The target is the response regulatory domain-containing protein from Hyphomicrobiales.

Target sequence: MVDAPKTSLVVCVEDDEPVRDALRGLLRANGMRVVAFASAEEFLASAELHTAACLVTDIQLGGISGLDLLDRLSGMTRRIPSILITAHSNVAAGDRARNSGALKTFLKPVSPTDLLEAIRGALATQQGA

Starting minibinder: SEAEEEAEALYYQILFEAAQLAHFFNRKKGEKMSEEDIEEFKKNMKELRKKIKKFRKKLKEAQ

A model of the two together, with the target as the first chain:
């Protein structure tokens, strides 16, 4: 039996296909295992829900929001370290984002370097646990 | 090689930044851009040009 993969799974939720594809490529080029979904609903219905070691999600999505997603995930026994991305500074500073349990909330456009650093931090806590 | 890995990393950073800028433009279609939007766009374009210059330099080093 092969042990679990050496790299933990990062899940991304992003409804804009060009951004979603570029994010997938960025993370893969930096040594990460990545699966990207176009909606929170697709992620919630996926097998990856049970194995994700880190979640990166936009708050503004076509279906339920990234904040609604984190609310639903908070009901699970397993925690997924989560990073939020938003187009709006008032949402980034707002109570829902601060109380969401997210490790970090980024305002768009997201610096690739800052995002990678946050994801690596999230993955490091999972590997240590 | 290390130079090739650095160039690849910059390439994907450039793609990600460019895709975000394209999304911004697409979202703003049919809307007037605020002065803040224009300044943010100019700032992000300047940063992207710097990354493209750095990428070209790393490609030459990988040759």

All structures and outcomes here are computed predictions, and none comes from an experiment.

## Trial 1

The starting design is the first template, the best binder so far. It receives two replacements, F to I at position 16 and N to V at position 44. F16, in the first helix, lies against target A22, L23, L26, V110, P112 and L115, while N44, in the second, grazes target P109.

Predicted affinity decreases sharply, with no reliable placement of the binder. Isoleucine may be too short to fill that hydrophobic pocket, though V44 could also contribute. The template stays.

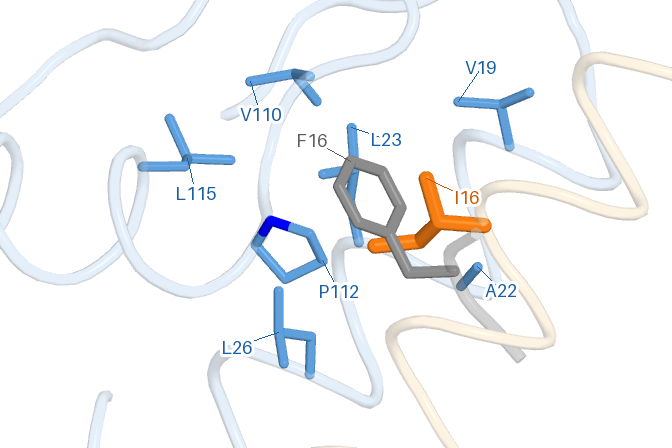
F to I at position 16 near target A22, L26 and V110, with the old side chain gray, the new one orange and target residues blue. Only one of the repeated predictions is pictured each time, with dashes for its possible hydrogen bonds; a bond that most other predictions lack is treated as absent in the text.

## Trial 2

The replacements are A to K at position 19 and F to T at position 24. A19 touches target P18 and V19, and F24 has no lasting contact.

The variant ranks higher and becomes the template. K19 also reaches target A22, while T24 stays out of contact. Lysine's long hydrocarbon stem may cover more nonpolar surface, but the two effects cannot be separated.

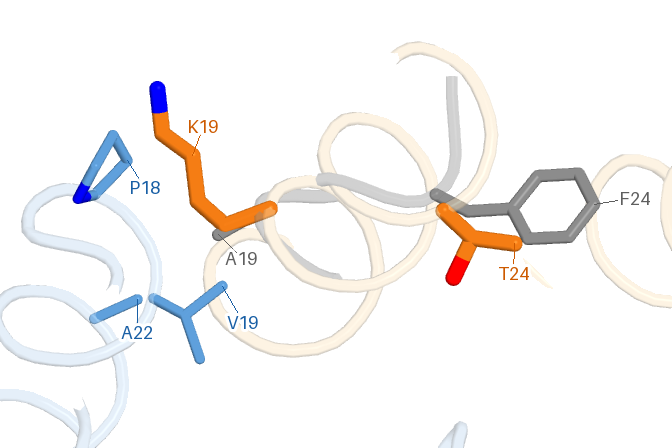
A to K at position 19 and F to T at 24, with target P18, V19 and A22.

## Trial 3

This trial combines L to K at position 15, F to Q at 16, K to R at 19 and R to K at 27. F16 fills the pocket, K19 covers target P18, V19 and A22, and L15 and R27 brush target A22 and H88, respectively.

The design ranks far lower, with its position uncertain, and is dropped. A polar amide in the hydrophobic pocket is the likeliest of several possible causes.

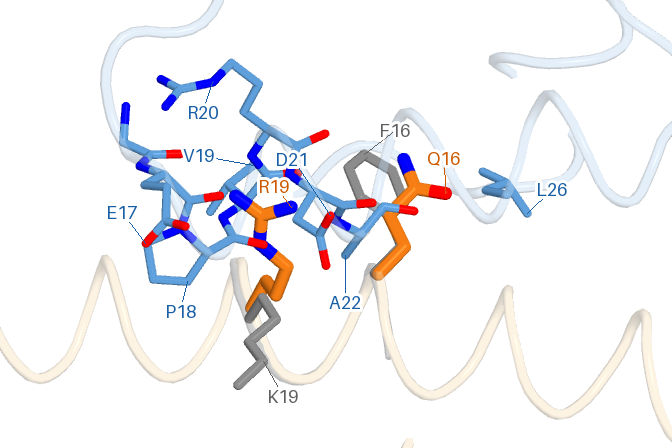
F to Q at position 16 and K to R at 19, overlaid on the template's pose near target P18, V19, A22 and L26.

## Trial 4

The binder changes from L to Y at position 15 and from F to E at 16. L15 skims target A22, beside the pocket holding F16.

A large decrease in predicted affinity follows, without a dependable binding geometry. Burying a carboxylate among nonpolar residues is probably costly, and the role of Y15 is unknown. Neither replacement is kept.

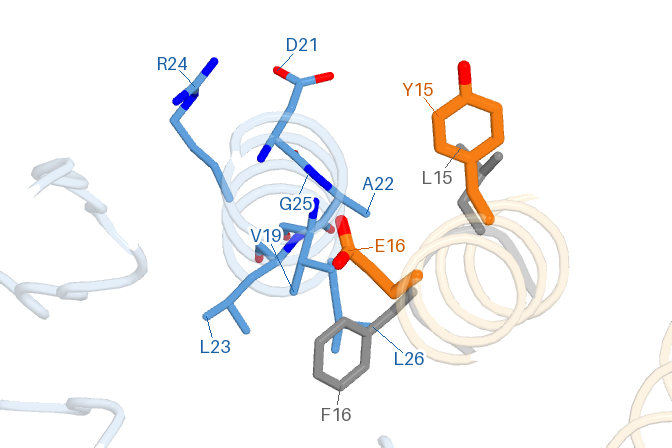
F to E at position 16 and L to Y at 15, overlaid on the template's pose near target A22, L23 and L26.

## Trial 5

The single replacement is Q to M at position 20. Q20 rests against target P109 and hydrogen-bonds to the backbone of target V110.

This variant ranks lower, so Q20 stays. M20 touches target K108, P109 and V110 but loses the hydrogen bond. Binder H23 gains a hydrogen bond to target K108, and binder Y12 leaves target L26. The backbone bond seems to be worth more than the added contact.

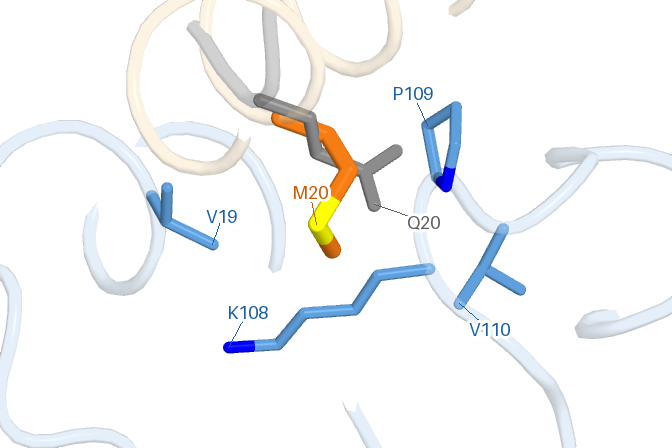
Q to M at position 20, with target K108, P109 and V110.

## Trial 6

The replacement is E to N at position 40, a second-helix site without steady target contact.

Predicted affinity is essentially unchanged. N40 also stays clear of the target, which probably explains why. The template retains E40.

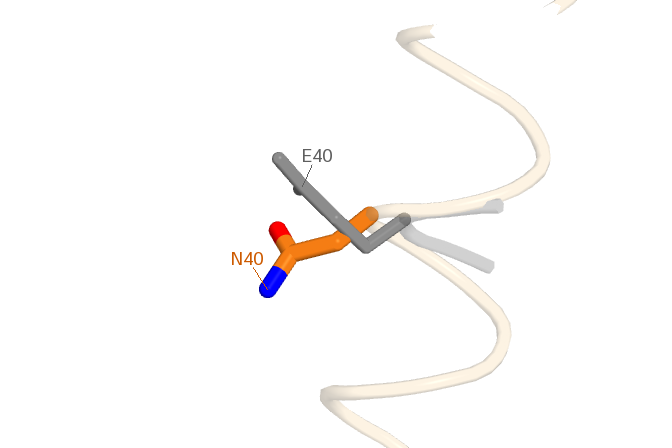
E to N at position 40, with no target residue close enough to draw.

## Trial 7

This trial pairs Y to H at position 12 with Q to A at 13. Y12 lies along target G25, L26 and A29, and Q13 meets target P112.

The pair ranks about level with the template and is not adopted. H12 keeps G25 and A29 but loses L26, and A13 still reaches P112. These sites appear to tolerate smaller side chains.

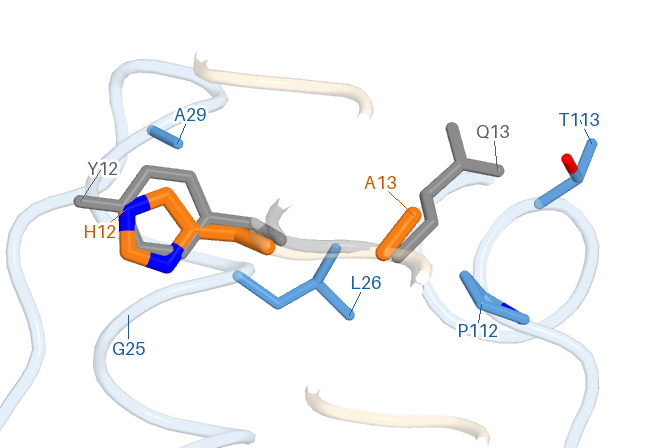
Y to H at position 12 and Q to A at 13, with target G25, L26, A29 and P112.

## Trial 8

The replacements are G to K at position 30, in the binder's loop, and K to V at 58, in its second helix. Neither original residue engages the target.

The ranking holds steady, and the template stays. Both new residues are also off the interface, so they likely have little influence.

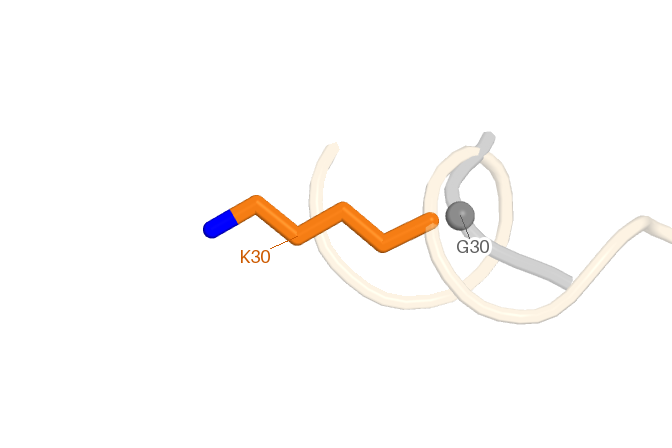
G to K at position 30, with no target residue within drawing range.

## Trial 9

The binder receives Y to F at position 12, F to R at 16, Q to D at 20 and R to Y at 27. Y12 touches the target helix around L26, F16 occupies the pocket, Q20 bonds to the backbone of target V110, and R27 grazes target H88.

Predicted affinity decreases greatly, and the binder cannot be placed with confidence. Arginine brings charge into the pocket, and aspartate cannot donate a hydrogen bond as glutamine can. Either could contribute, and the set is discarded.

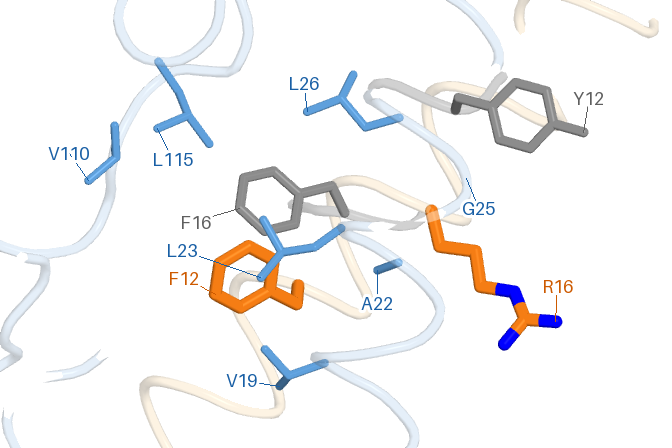
F to R at position 16 and Y to F at 12, with target A22, L26 and V110.

## Trial 10

The replacements are Y to V at position 12 and F to V at 16. Both rings contact target L26, Y12 from outside the pocket and F16 from within.

The variant ranks much lower, lacks a trustworthy placement and is set aside. Like isoleucine, valine is nonpolar, so size and shape probably matter here too. Valine also favors helices less.

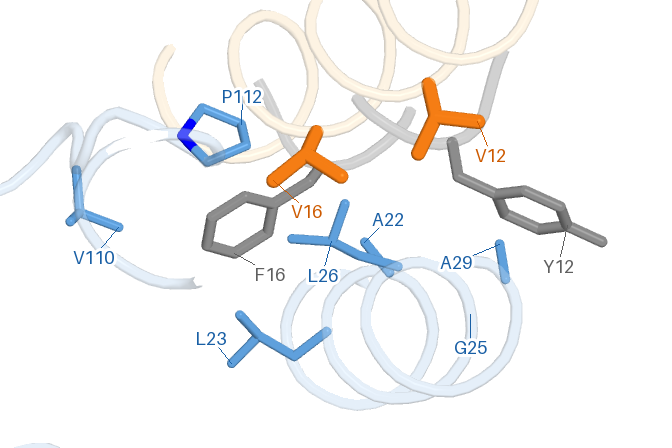
F to V at position 16 and Y to V at 12, with target A22, G25, L26 and A29.

## Trial 11

This trial combines Y to H at position 12, E to L at 17, H to S at 23 and E to N at 40. Y12 touches target G25, L26 and A29, E17 meets target P112, H23 hydrogen-bonds to target D16, and E40 has no steady partner.

Predicted affinity increases, and all four enter the template. H12, L17 and S23 keep their predecessors' partners, while N40 now hydrogen-bonds to the backbone of target L107, K108 and P109. Binder L21 and T24 gain contact with target P109, and binder Q13 with target L26.

N40 made no such bonds in trial 6, so the combination may seat the binder differently. Leucine also plausibly suits the nonpolar P112 ring, but no single replacement can take the credit.

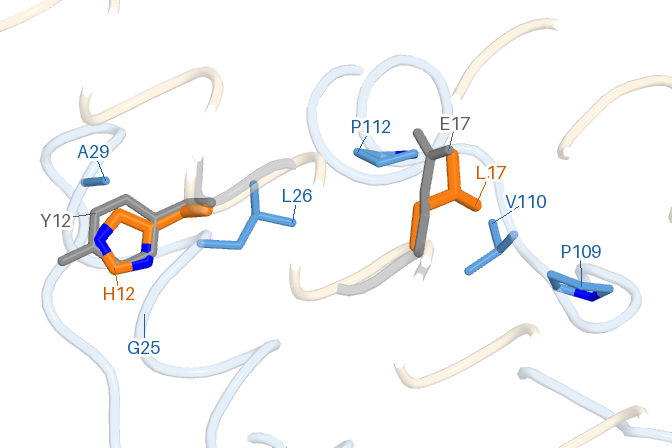
Y to H at position 12 and E to L at 17, with target G25, L26, A29 and P112.

## Trial 12

The replacement is D to E at position 37. D37, in the second helix, only just reaches target A87, S89 and L107.

E37 ranks higher and is carried forward. It contacts target H88, S89 and L107, and hydrogen-bonds to both the backbone and side chain of S89. The extra methylene probably brings the carboxylate within bonding distance. Among other shifts, binder K28 gains a hydrogen bond to target H88, and binder L15 settles against target A22.

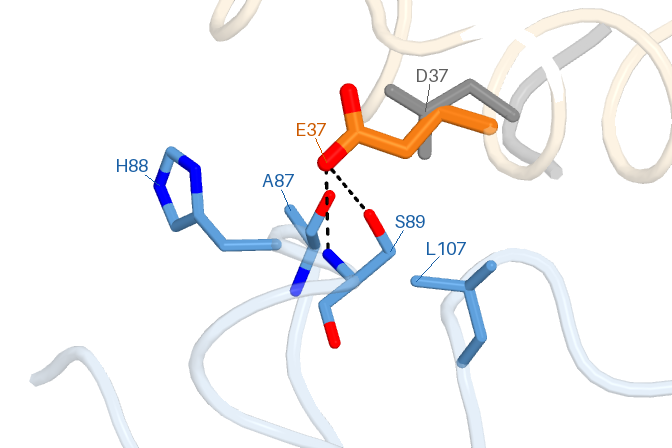
D to E at position 37, with target A87, H88, S89 and L107.

## Trial 13

The binder changes from L to F at position 15 and from E to M at 37. L15 touches target A22, and E37 holds target S89 while contacting H88 and L107.

Predicted affinity decreases, leaving the template in place. F15 still meets A22, but M37 keeps only L107. Losing the S89 hydrogen bonds is the likely cause, despite a new one from binder K51 to target T113.

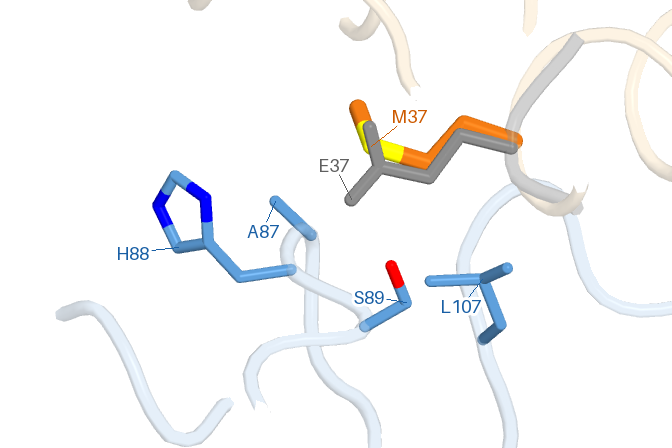
E to M at position 37, with target H88, S89 and L107.

## Trial 14

The replacements are R to I at position 27 and N to Q at 44. R27 now sits near the likewise positive target K108, and N44 touches target P109 and hydrogen-bonds to its backbone.

The pair ranks higher and joins the template. I27 rests against target A87, and Q44 touches target P109 and S111 without the backbone bond. Binder T24 gains contact with target K108, while binder K28 loses its bond to target H88. Relief of charge repulsion is a plausible reason, though Q44 may contribute.

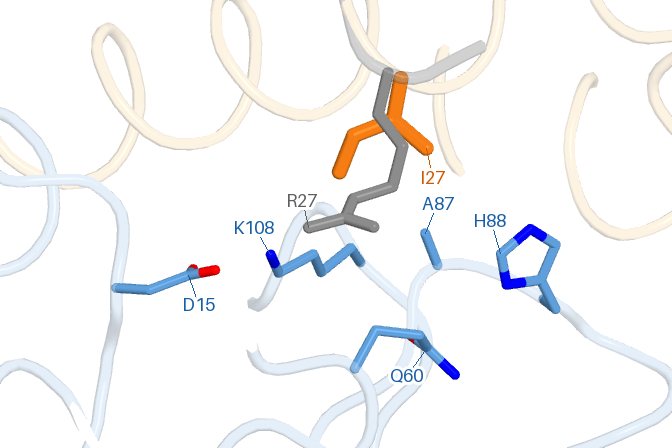
R to I at position 27, with target A87, H88 and K108.

## Trial 15

This trial makes L to D at position 15 and F to Y at 41. L15 lies against target A22, and F41 against target P109.

Predicted affinity hardly moves, and neither is kept. D15 only brushes A22, Y41 preserves the ring contact with P109, and binder S23 gains a hydrogen bond to target K108. Position 15 appears peripheral.

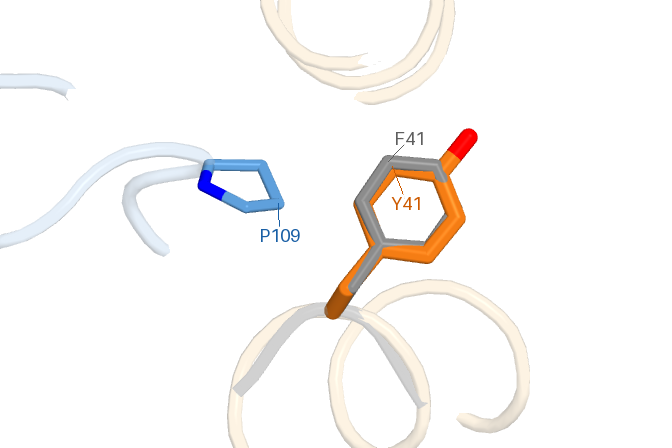
F to Y at position 41, with target P109.

## Trial 16

The replacements are K to V at position 19 and Q to Y at 20. K19 covers target P18, V19 and A22. Q20 touches target P109 and V110 and bonds to the latter's backbone.

The design ranks lower and is dropped. Binder V19 keeps the same partners, and Y20 extends to target V19, I85 and K108 but loses the hydrogen bond. As in trial 5, wider contact seems a poor trade for that bond, although the valine may share responsibility.

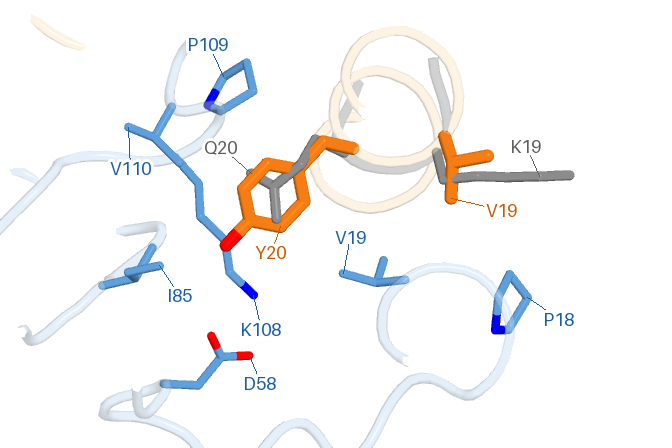
Q to Y at position 20 and K to V at 19, with target V19, I85, P109 and V110.

## Trial 17

The replacement is A to L at position 62, near the binder's C terminus and without target contact.

The variant ranks about the same, so A62 stays. L62 likewise finds no partner, which fits the result.

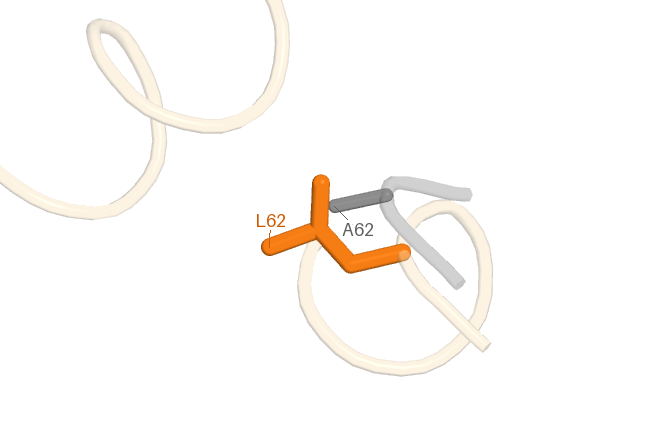
A to L at position 62, with no target residue near enough to show.

## Trial 18

The binder changes from E to R at position 5, an early first-helix site off the interface.

Reversing the charge leaves predicted affinity much as it was, presumably because R5 makes no steady contact either. The template keeps E5.

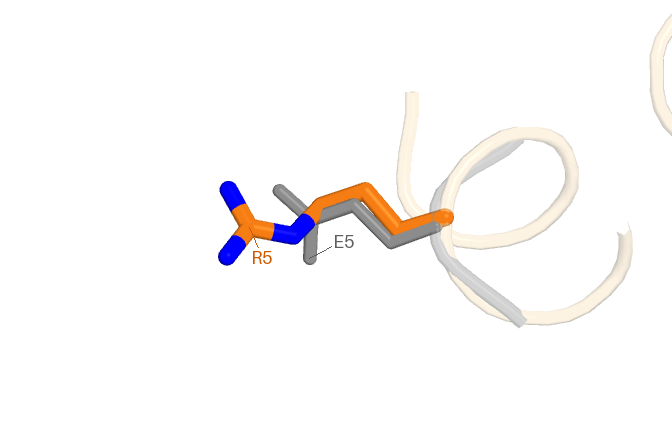
E to R at position 5, with no target residue close enough to appear.

## Trial 19

The replacements are K to M at position 19 and Q to M at 44. K19 touches target P18, V19 and A22, and Q44 touches target P109 and S111.

The ranking is effectively unchanged, and the template stays. Both methionines keep those partners, though binder T24 and N40 lose their links to target K108. A long hydrocarbon portion may matter more at these sites than a polar tip.

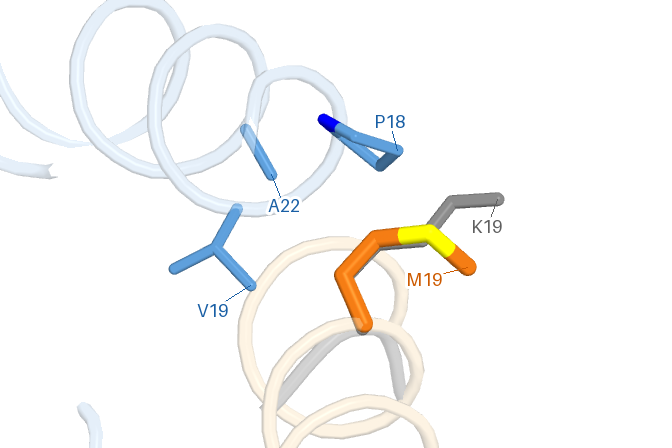
K to M at position 19, with target P18, V19 and A22.

## What the target favors

The best design comes from trial 14 and carries the replacements of trials 2, 11, 12 and 14. It ranks far higher than the start, with a confidently predicted interface.

Final sequence: SEAEEEAEALYHQILFLAKQLASTFNIKKGEKMSEEEIENFKKQMKELRKKIKKFRKKLKEAQ

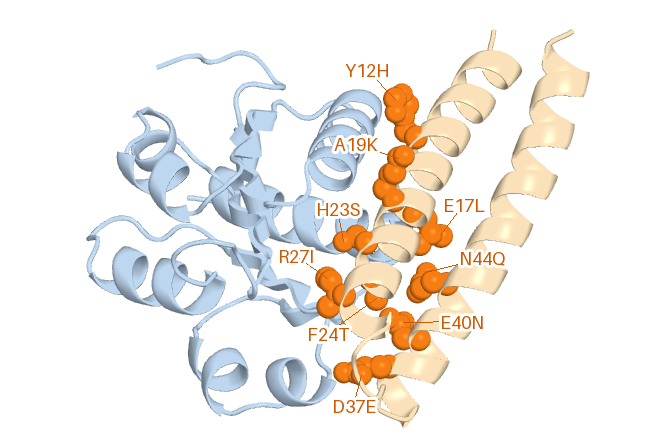
The final complex, with the target pale blue, the binder pale orange and side chains that differ from the start as orange spheres.

The predictions favor phenylalanine at binder position 16, in the pocket of target A22, L23, L26, V110, P112 and L115. Every variant with a smaller, polar or charged residue there ranks far lower, although each also carries other replacements.

Around that anchor, they favor polar side chains that reach specific partners: binder Q20 to the backbone of target V110, binder E37 to target S89 and, in the final setting, binder N40 to the backbone of target L107, K108 and P109. A small polar S23 suffices to bond with target D16.

Nonpolar contacts complete the modelled interface, with binder L17 on target P112, an aromatic ring at 41 on target P109, and long side chains at 19 and 44. Positions 12, 13 and 15 tolerate some variety, and the replacements at 5, 30, 58 and 62 matter little. The predictions argue against trading the hydrogen bonds at 20 and 37 for hydrophobic bulk and, more tentatively, against a positive charge at 27 beside target K108.